Mutations in a nanobody designed against Dyella CutA

The target was the divalent-cation tolerance protein CutA from Dyella: MPDDVLVCLSTCPGAETARALAETLVAEGLAACVNQLPGAISTYAWQGRLHSDPEVLLVIKTTAGRFEALRERLVALHPYEVPELVALPVVDGHATYLDWVRAHAAVGGDGPAPSPAP

The starting nanobody was: EVQLVESGGGLVQPGGSLRLSCTASGMISNIYLMGWYRQAPGNQRELAATIVRIDVILYADSVKGRFTISRDKNTVYLQMNSLKPEDTAVYYCHLMLGSLIGSPKEYWGQGTQVTVSS

Modelled complex:
């Protein structure tokens, strides 16, 4: 359903990228809130080598109705050609908070609402 | 390799203006962000302003409304107006290139001194 709440996970290489993504997604009404969690270490194999990179984890709260626009904007603004973005369905939560997410990531919504610390 | 050449620093009185420039040269194929950090004596290096991709600009709260960043291809400019003593710092040009999946390359300039003093 378009107003189903999603928690999305994405990673990026540093604080500037994290800030650019978080501020843009919230300001454009594509996400209600983005948490920026520094201190992640991403371990992966690439071109026959093991890498361990410091990254920032983004926890993005949005709706199913905004997800495609969010994905397009995130991919365009991300420094990676293959950025991580996965969506998890929210099966239950505090109803007032979930309503707040729906209101701030609604289709045709406007981004400049005050953002409490979620 | 990529090199960053900075210019435009100096001594100015409070309320004055300076314009910094930084040109990137070398093998440059995919600029993700380009901008300016600053470091005052005894402080950590902090973001002043950066342009992410072509349409997202980040400013530190302390410089919003006074500093304007712009970019023309491989050159970034920082117009600094209404300068205050707390703007005194070494200003470093910063460049990050895009990458496929992680570990973007970053480059730093040598730094240019800005001193705001009466």
């Amino acid at each position: 359903m378009p107003d189903d709440v999603l928690v999305c996970l994405s990673t990026c290489p540093g604080a500037e990228t994290a800030r650019a993504l978080a501020e843009t997604l919230v300001a454009e009404g594509l996400a209600a809130c983005v948490n920026q969690l520094p201190g992640a270490i991403s371990t992966y194999a690439w071109q026959g080598r093991l890498h361990s990179d410091p990254e920032v984890l983004l926890v993005i709260k949005t709706t199913a109705g905004r997800f495609e626009a969010l994905r397009e904007r995130l991919v365009a603004l991300h420094p990676y050609e293959v950025p991580e973005l996965v969506a998890l369905p929210v099966v239950d939560g505090h109803a007032t908070y979930l309503d707040w997410v729906r209101a701030h990531a609604a289709v045709g919504g406007d981004g400049p609402a005050p953002s409490p610390a979620p | 390799e990529v090199q960053l050449v900075e210019s435009g620093g100096g001594l100015v009185q409070p309320g004055g203006s300076l314009r910094l420039s930084c040109t990137a040269s070398g093998m440059i194929s995919n600029i993700y962000l380009m901008g300016w950090y600053r470091q005052a004596p005894g402080n950590q290096r902090e973001l002043a302003a950066t342009i992410v991709r072509i349409d997202v600009i980040l400013y530190a709260d302390s410089v919003k409304g006074r500093f304007t960043i712009s970019r023309d291809k491989n050159t970034v400019y920082l117009q600094m107006n209404s300068l205050k003593p707390e703007d005194t710092a070494v200003y470093y040009c910063h460049l990050m290139l895009g990458s496929l999946i992680g570990s973007p390359k970053e480059y730093w300039g040598q730094g240019t001194q800005v001193t705001v003093s009466s």

Residues are numbered sequentially along each chain rather than by an antibody scheme. All structures and binding outcomes here came from computation, not from experiment.

The site had two parts. Nanobody CDR1 and CDR2 faced a helical surface bearing target E16, T17, R19, A20 and L77, while CDR3 lay along target loop residues P79 to V82 and reached strand residues Y44, W46 and D53. Each variant was compared with the template, the best design up to that point. Mutations refer to the nanobody, and CutA residues are marked as the target's.

1. The first variant changed R to G at position 53 and S to G at position 103. R53 in CDR2 had rested on target L77 and hydrogen-bonded to the backbone of target H78, while S103 in CDR3 had hydrogen-bonded to target D53. Predicted affinity fell sharply, and no reliable complex emerged. Removing both side chains may have cost contacts and loosened the loops.

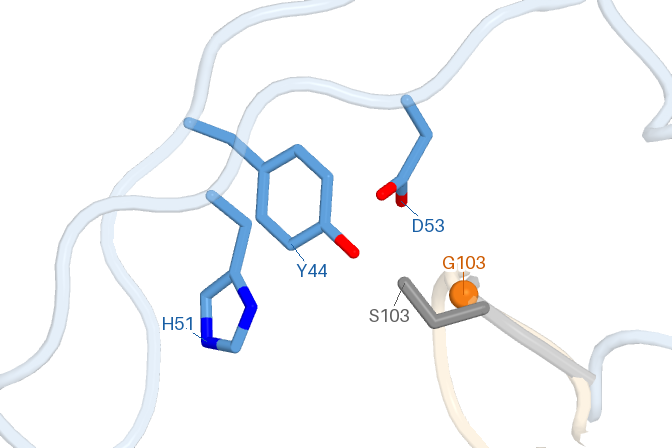
S to G at position 103 is shown near target Y44, H51 and D53, with old side chains gray, new ones orange and target residues blue. Throughout, dashed lines are the polar contacts of just the one model drawn; the text follows the consensus of the predictions, so the two can differ.

2. This variant combined V to I at position 56, G to K at position 98 and G to R at position 102. V56 had contacted target A20 and L77; G98 had only grazed target P79, and G102 target Y44, D53 and Y80. The set was predicted to strengthen binding and became the template. I56 kept the valine's partners, and K98 leaned on target P79. R102 lay against target S42, Y44, E55 and Y80 and formed salt bridges with target E55 and E84. A long cation plausibly suited this acidic, aromatic patch, although its contribution was not isolated.

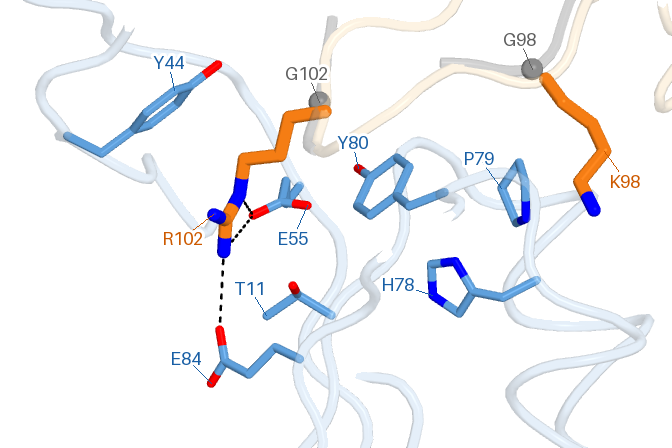
G to R at position 102 and G to K at position 98 appear with target Y44, E55, P79, Y80 and E84.

3. R to S at position 53 was joined by S to G at position 99 and P to L at position 104. R53 had touched target L77 and the backbone of target A76, S99 had made backbone hydrogen bonds with target P79 and E81, and P104 had sat against target P13 and Y80. The combination was computed to be highly unfavorable, leaving the binding geometry uncertain. Gaining a glycine and losing a proline may have made CDR3 too flexible.

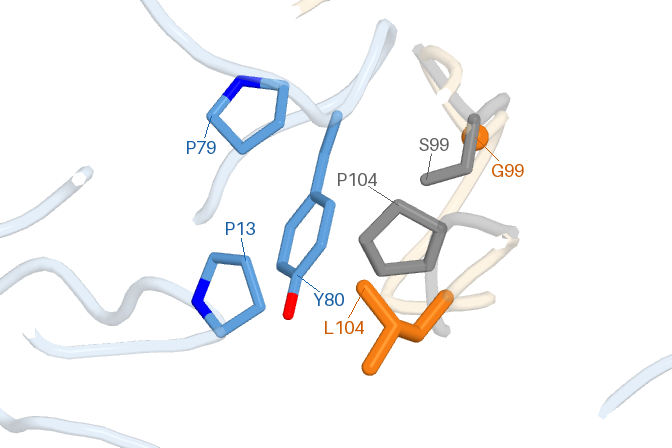
S to G at position 99 and P to L at position 104 are drawn beside target P13, P79 and Y80.

4. The mutations were L to Y at position 33 and L to V at position 58. L33 in CDR1 had contacted target E16, and L58 in CDR2 had spanned target E16, R19 and A20. Predicted affinity decreased greatly. Y33 only brushed target E16 and T17, and V58 retained just target R19. Nanobody Y37 and L47 gained contact with target E16, but apparently did not make up for the poorer fit along the helix.

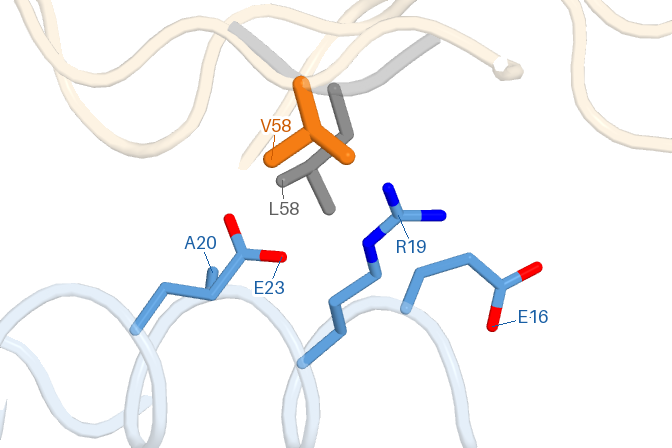
L to V at position 58 is shown with target E16, R19, A20 and E23.

5. V to E at position 52 was paired with P to S at position 104. V52 had touched target A20, and P104 target P13 and Y80. The pair was predicted to weaken binding severely, and the nanobody could not be placed reliably. Both mutations put polar groups at nonpolar contacts, and E52 may also have been repelled by target E16.

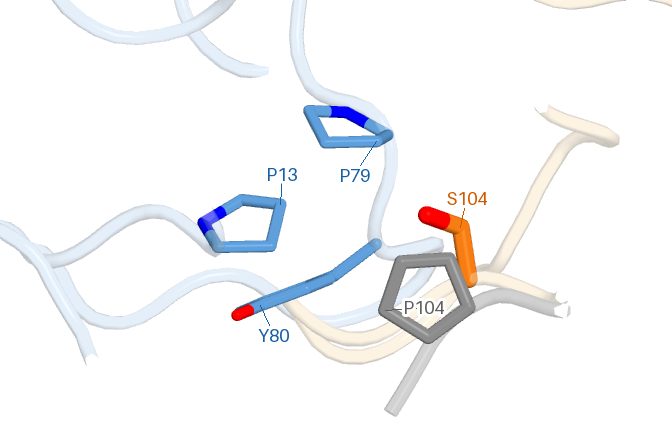
P to S at position 104 is shown near target P13, P79 and Y80, with the designs superimposed.

6. In CDR2, R to I at position 53 accompanied I to L at position 54. R53 had contacted target L77 and hydrogen-bonded to the backbone of target A76, whereas I54 had no consistent partner. Predicted affinity rose, and both mutations were carried forward. I53 stayed on target L77, and L54 settled against target A76 and L77. The arginine's hydrogen bond was thus dispensable here; nonpolar coverage, which glycine and serine could not supply, probably mattered more.

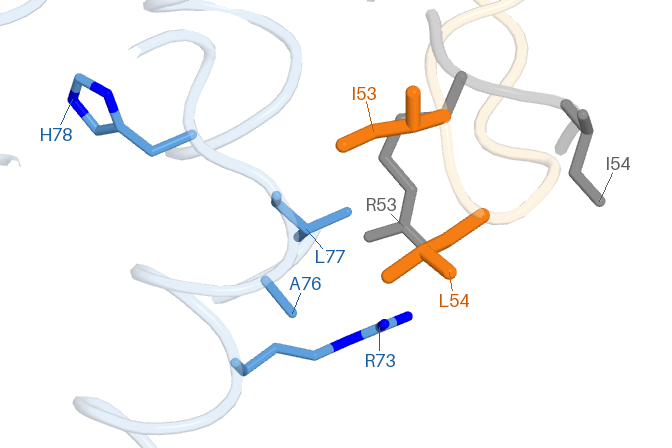
R to I at position 53 and I to L at position 54 appear with target R73, A76, L77 and H78.

7. This variant carried K to M at position 98 and S to E at position 99. K98 had leaned on target P79, and the S99 backbone had paired with target P79 and E81. The mutations were predicted to diminish binding greatly. Both positions kept their contacts, though nanobody I101 exchanged target Y44 for target V82. The contacts explained little, but a shift toward negative charge near target E81 may have been costly.

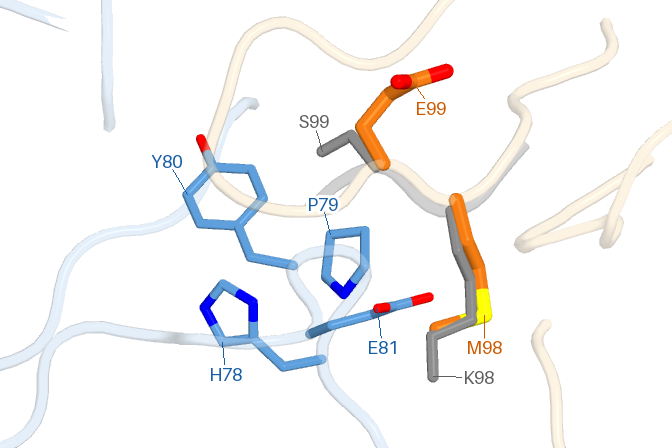
S to E at position 99 and K to M at position 98 are drawn with target H78 to E81.

8. I to H at position 56 came with R to A at position 102. I56 had touched target L77, and R102 had occupied the patch around target Y44, E55, Y80 and E84. Predicted affinity fell steeply. H56 contacted target T24 and L77, while A102 kept only target Y44. The lost salt bridges were the likeliest cause, though the histidine may have contributed.

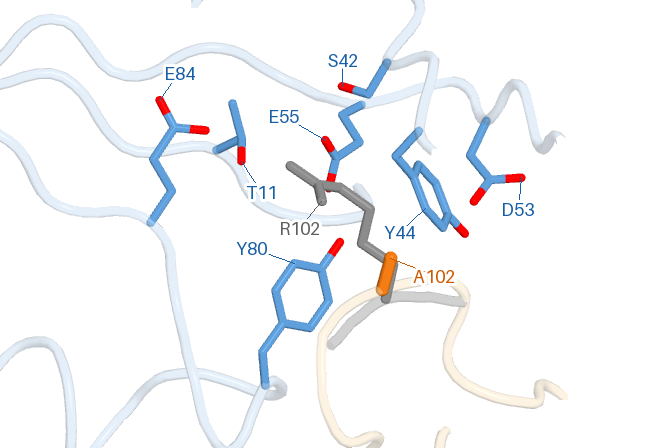
R to A at position 102 is shown among target S42, Y44, E55, Y80 and E84.

9. The mutations were P to Y at position 104 and E to Q at position 106. P104 had rested on target P13 and Y80, and E106 had been near the like-charged target E16. This was computed to be unfavorable. Y104 preserved the proline's contacts and added a hydrogen bond to the backbone of target P54, and Q106 removed the charge conflict. However, nanobody S103 traded its bond to target D53 for a backbone bond to target Y44, suggesting that the proline had helped shape the loop.

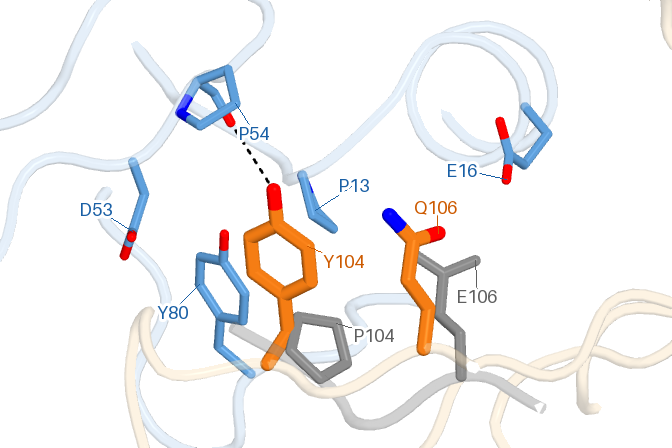
P to Y at position 104 and E to Q at position 106 appear with target P13, E16, D53, P54 and Y80.

10. Y to K at position 32 was combined with L to E at position 58. Y32 had nestled among target T17, L77, H78 and P79, hydrogen-bonding to the backbone of target L77, and L58 had covered target E16, R19 and A20. Predicted affinity decreased drastically, with no dependable model of the complex. Charged side chains were probably poor substitutes at these closely fitted positions.

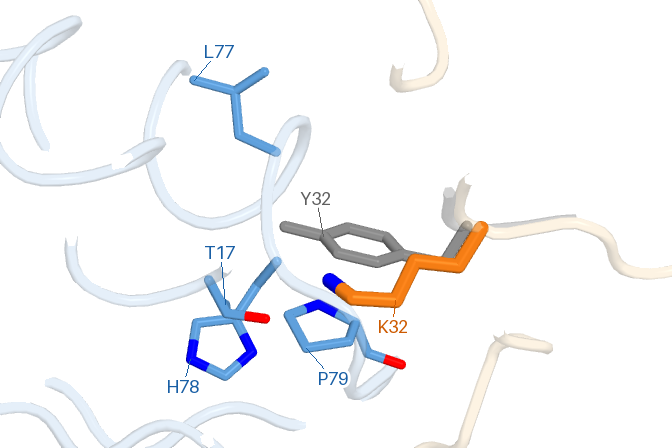
Y to K at position 32 is shown with target T17, L77, H78 and P79, with the designs superimposed.

11. This variant introduced K to V at position 98 and S to L at position 99, where the old residues had met target P79 and, for S99, target E81. It was predicted to weaken binding greatly and gave no trustworthy orientation. Branched side chains may have disturbed the backbone pairing with the target loop.

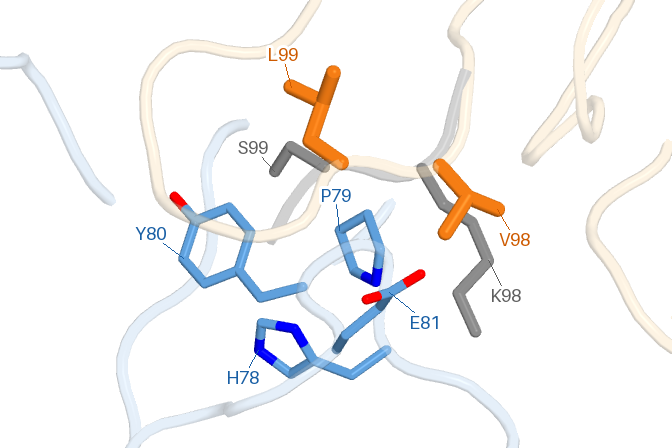
S to L at position 99 and K to V at position 98 are drawn beside target H78 to E81.

12. The mutations were I to N at position 56, Y to E at position 59 and M to H at position 96. I56 had touched target L77, the Y59 backbone had hydrogen-bonded to target R19, and M96 had skimmed target E16, T17 and P79. The set was computed to be strongly unfavorable, and the complex was poorly defined. Each mutation increased polarity, but their effects could not be separated.

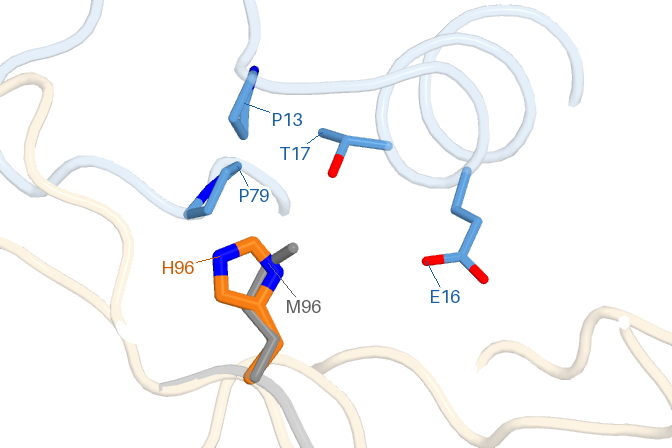
M to H at position 96 is shown near target P13, E16, T17 and P79.

13. Y to F at position 32 was made with S to T at position 99 and R to K at position 102. Y32 and S99 had hydrogen-bonded to the target backbone, and R102 had bridged target E55 and E84. Predicted affinity fell substantially. F32 kept the ring contacts but lost the bond to target L77, T99 kept the backbone pairing, and K102 retained the salt bridges and bonded to target T11. Nanobody I101 left target Y44, and S103 lost target D53. The missing hydroxyl and small CDR3 shifts may have added up, despite the conservative chemistry.

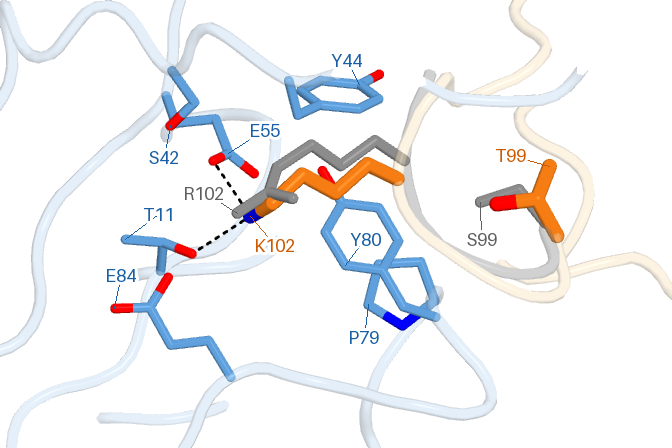
R to K at position 102 and S to T at position 99 appear with target T11, Y44, E55, P79, Y80 and E84.

14. V to F at position 52 was paired with L to V at position 100. V52 had by then only grazed target A20, while L100 had touched target W46 and made backbone bonds with target E81 and V82. The pair was predicted to boost binding and was adopted. F52 spread across target E16, T17 and A20, V100 kept the leucine's interactions, and nanobody D61 gained a salt bridge with target R19. The ring probably filled space that valine had left open.

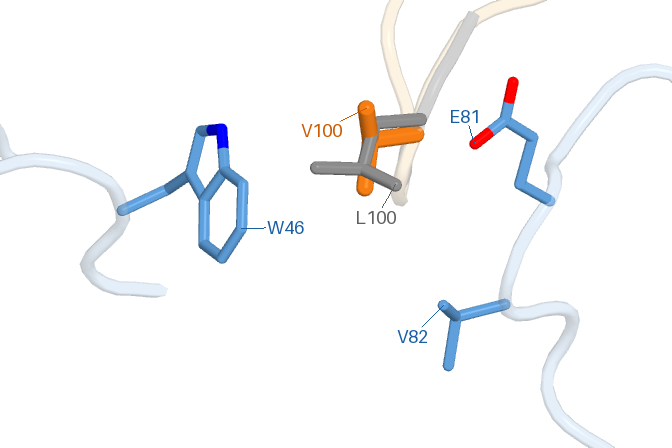
L to V at position 100 is shown with target W46, E81 and V82.

15. This variant changed N to D at position 30 and I to L at position 101. N30 had made marginal contact with target E81, and I101 had lain against target Y44, W46 and V82. Predicted affinity increased, giving a new template. D30 had no stable partner, while L101 contacted target Y44, W46 and H51. Nanobody V100 lost its backbone bonds, but R102 gained backbone bonds to target Y44 and Y80. Leucine may have seated CDR3 better against the aromatic residues.

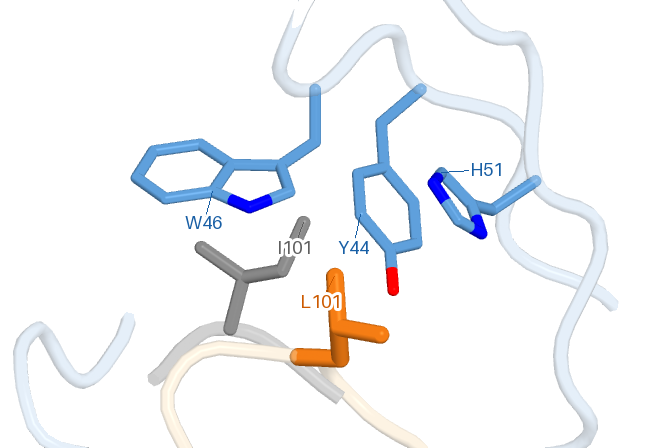
I to L at position 101 is drawn with target Y44, W46 and H51, with the designs superimposed.

16. I to T at position 56 accompanied K to R at position 98. I56 had contacted target L77, and K98 had lightly touched target H78 and P79. The mutations were predicted to diminish binding. R98 hydrogen-bonded to the backbone of target Y80, but T56 only brushed target T24 and L77, and nanobody L58 lost target A20. Looser CDR2 packing may have outweighed the new bond.

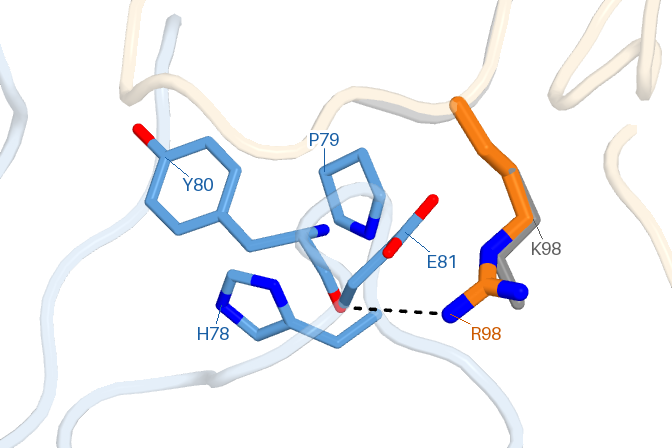
K to R at position 98 is shown beside target H78 to E81.

Variant 15 was the best design overall, with a confidently modelled interface and much higher predicted affinity than the start. It carried the mutations of variants 2, 6, 14 and 15: EVQLVESGGGLVQPGGSLRLSCTASGMISDIYLMGWYRQAPGNQRELAATIFILDIILYADSVKGRFTISRDKNTVYLQMNSLKPEDTAVYYCHLMLKSVLRSPKEYWGQGTQVTVSS

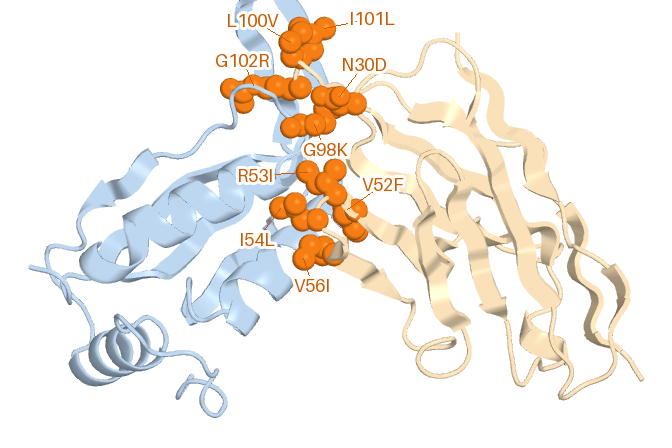
The final complex is shown with the target pale blue, the nanobody pale orange and side chains that differ from the start as orange spheres.

Because mutations came in groups, single-position preferences remain inferences. On the target's helices, the predictions favor nonpolar coverage: nanobody F52 and L58 over target E16 and A20, and I53, L54 and I56 around target L77. They favor tyrosine at position 32, which supplies both a ring and a hydrogen bond to the target backbone. In CDR3 they favor serine at position 99 along the target loop, aliphatic residues at positions 100 and 101 against target W46, arginine at position 102 between target E55 and E84, and proline at position 104 against target P13 and Y80. They disfavor polar or charged replacements at the nonpolar CDR2 contacts, shortening positions 58 or 102, and replacing S99 or P104.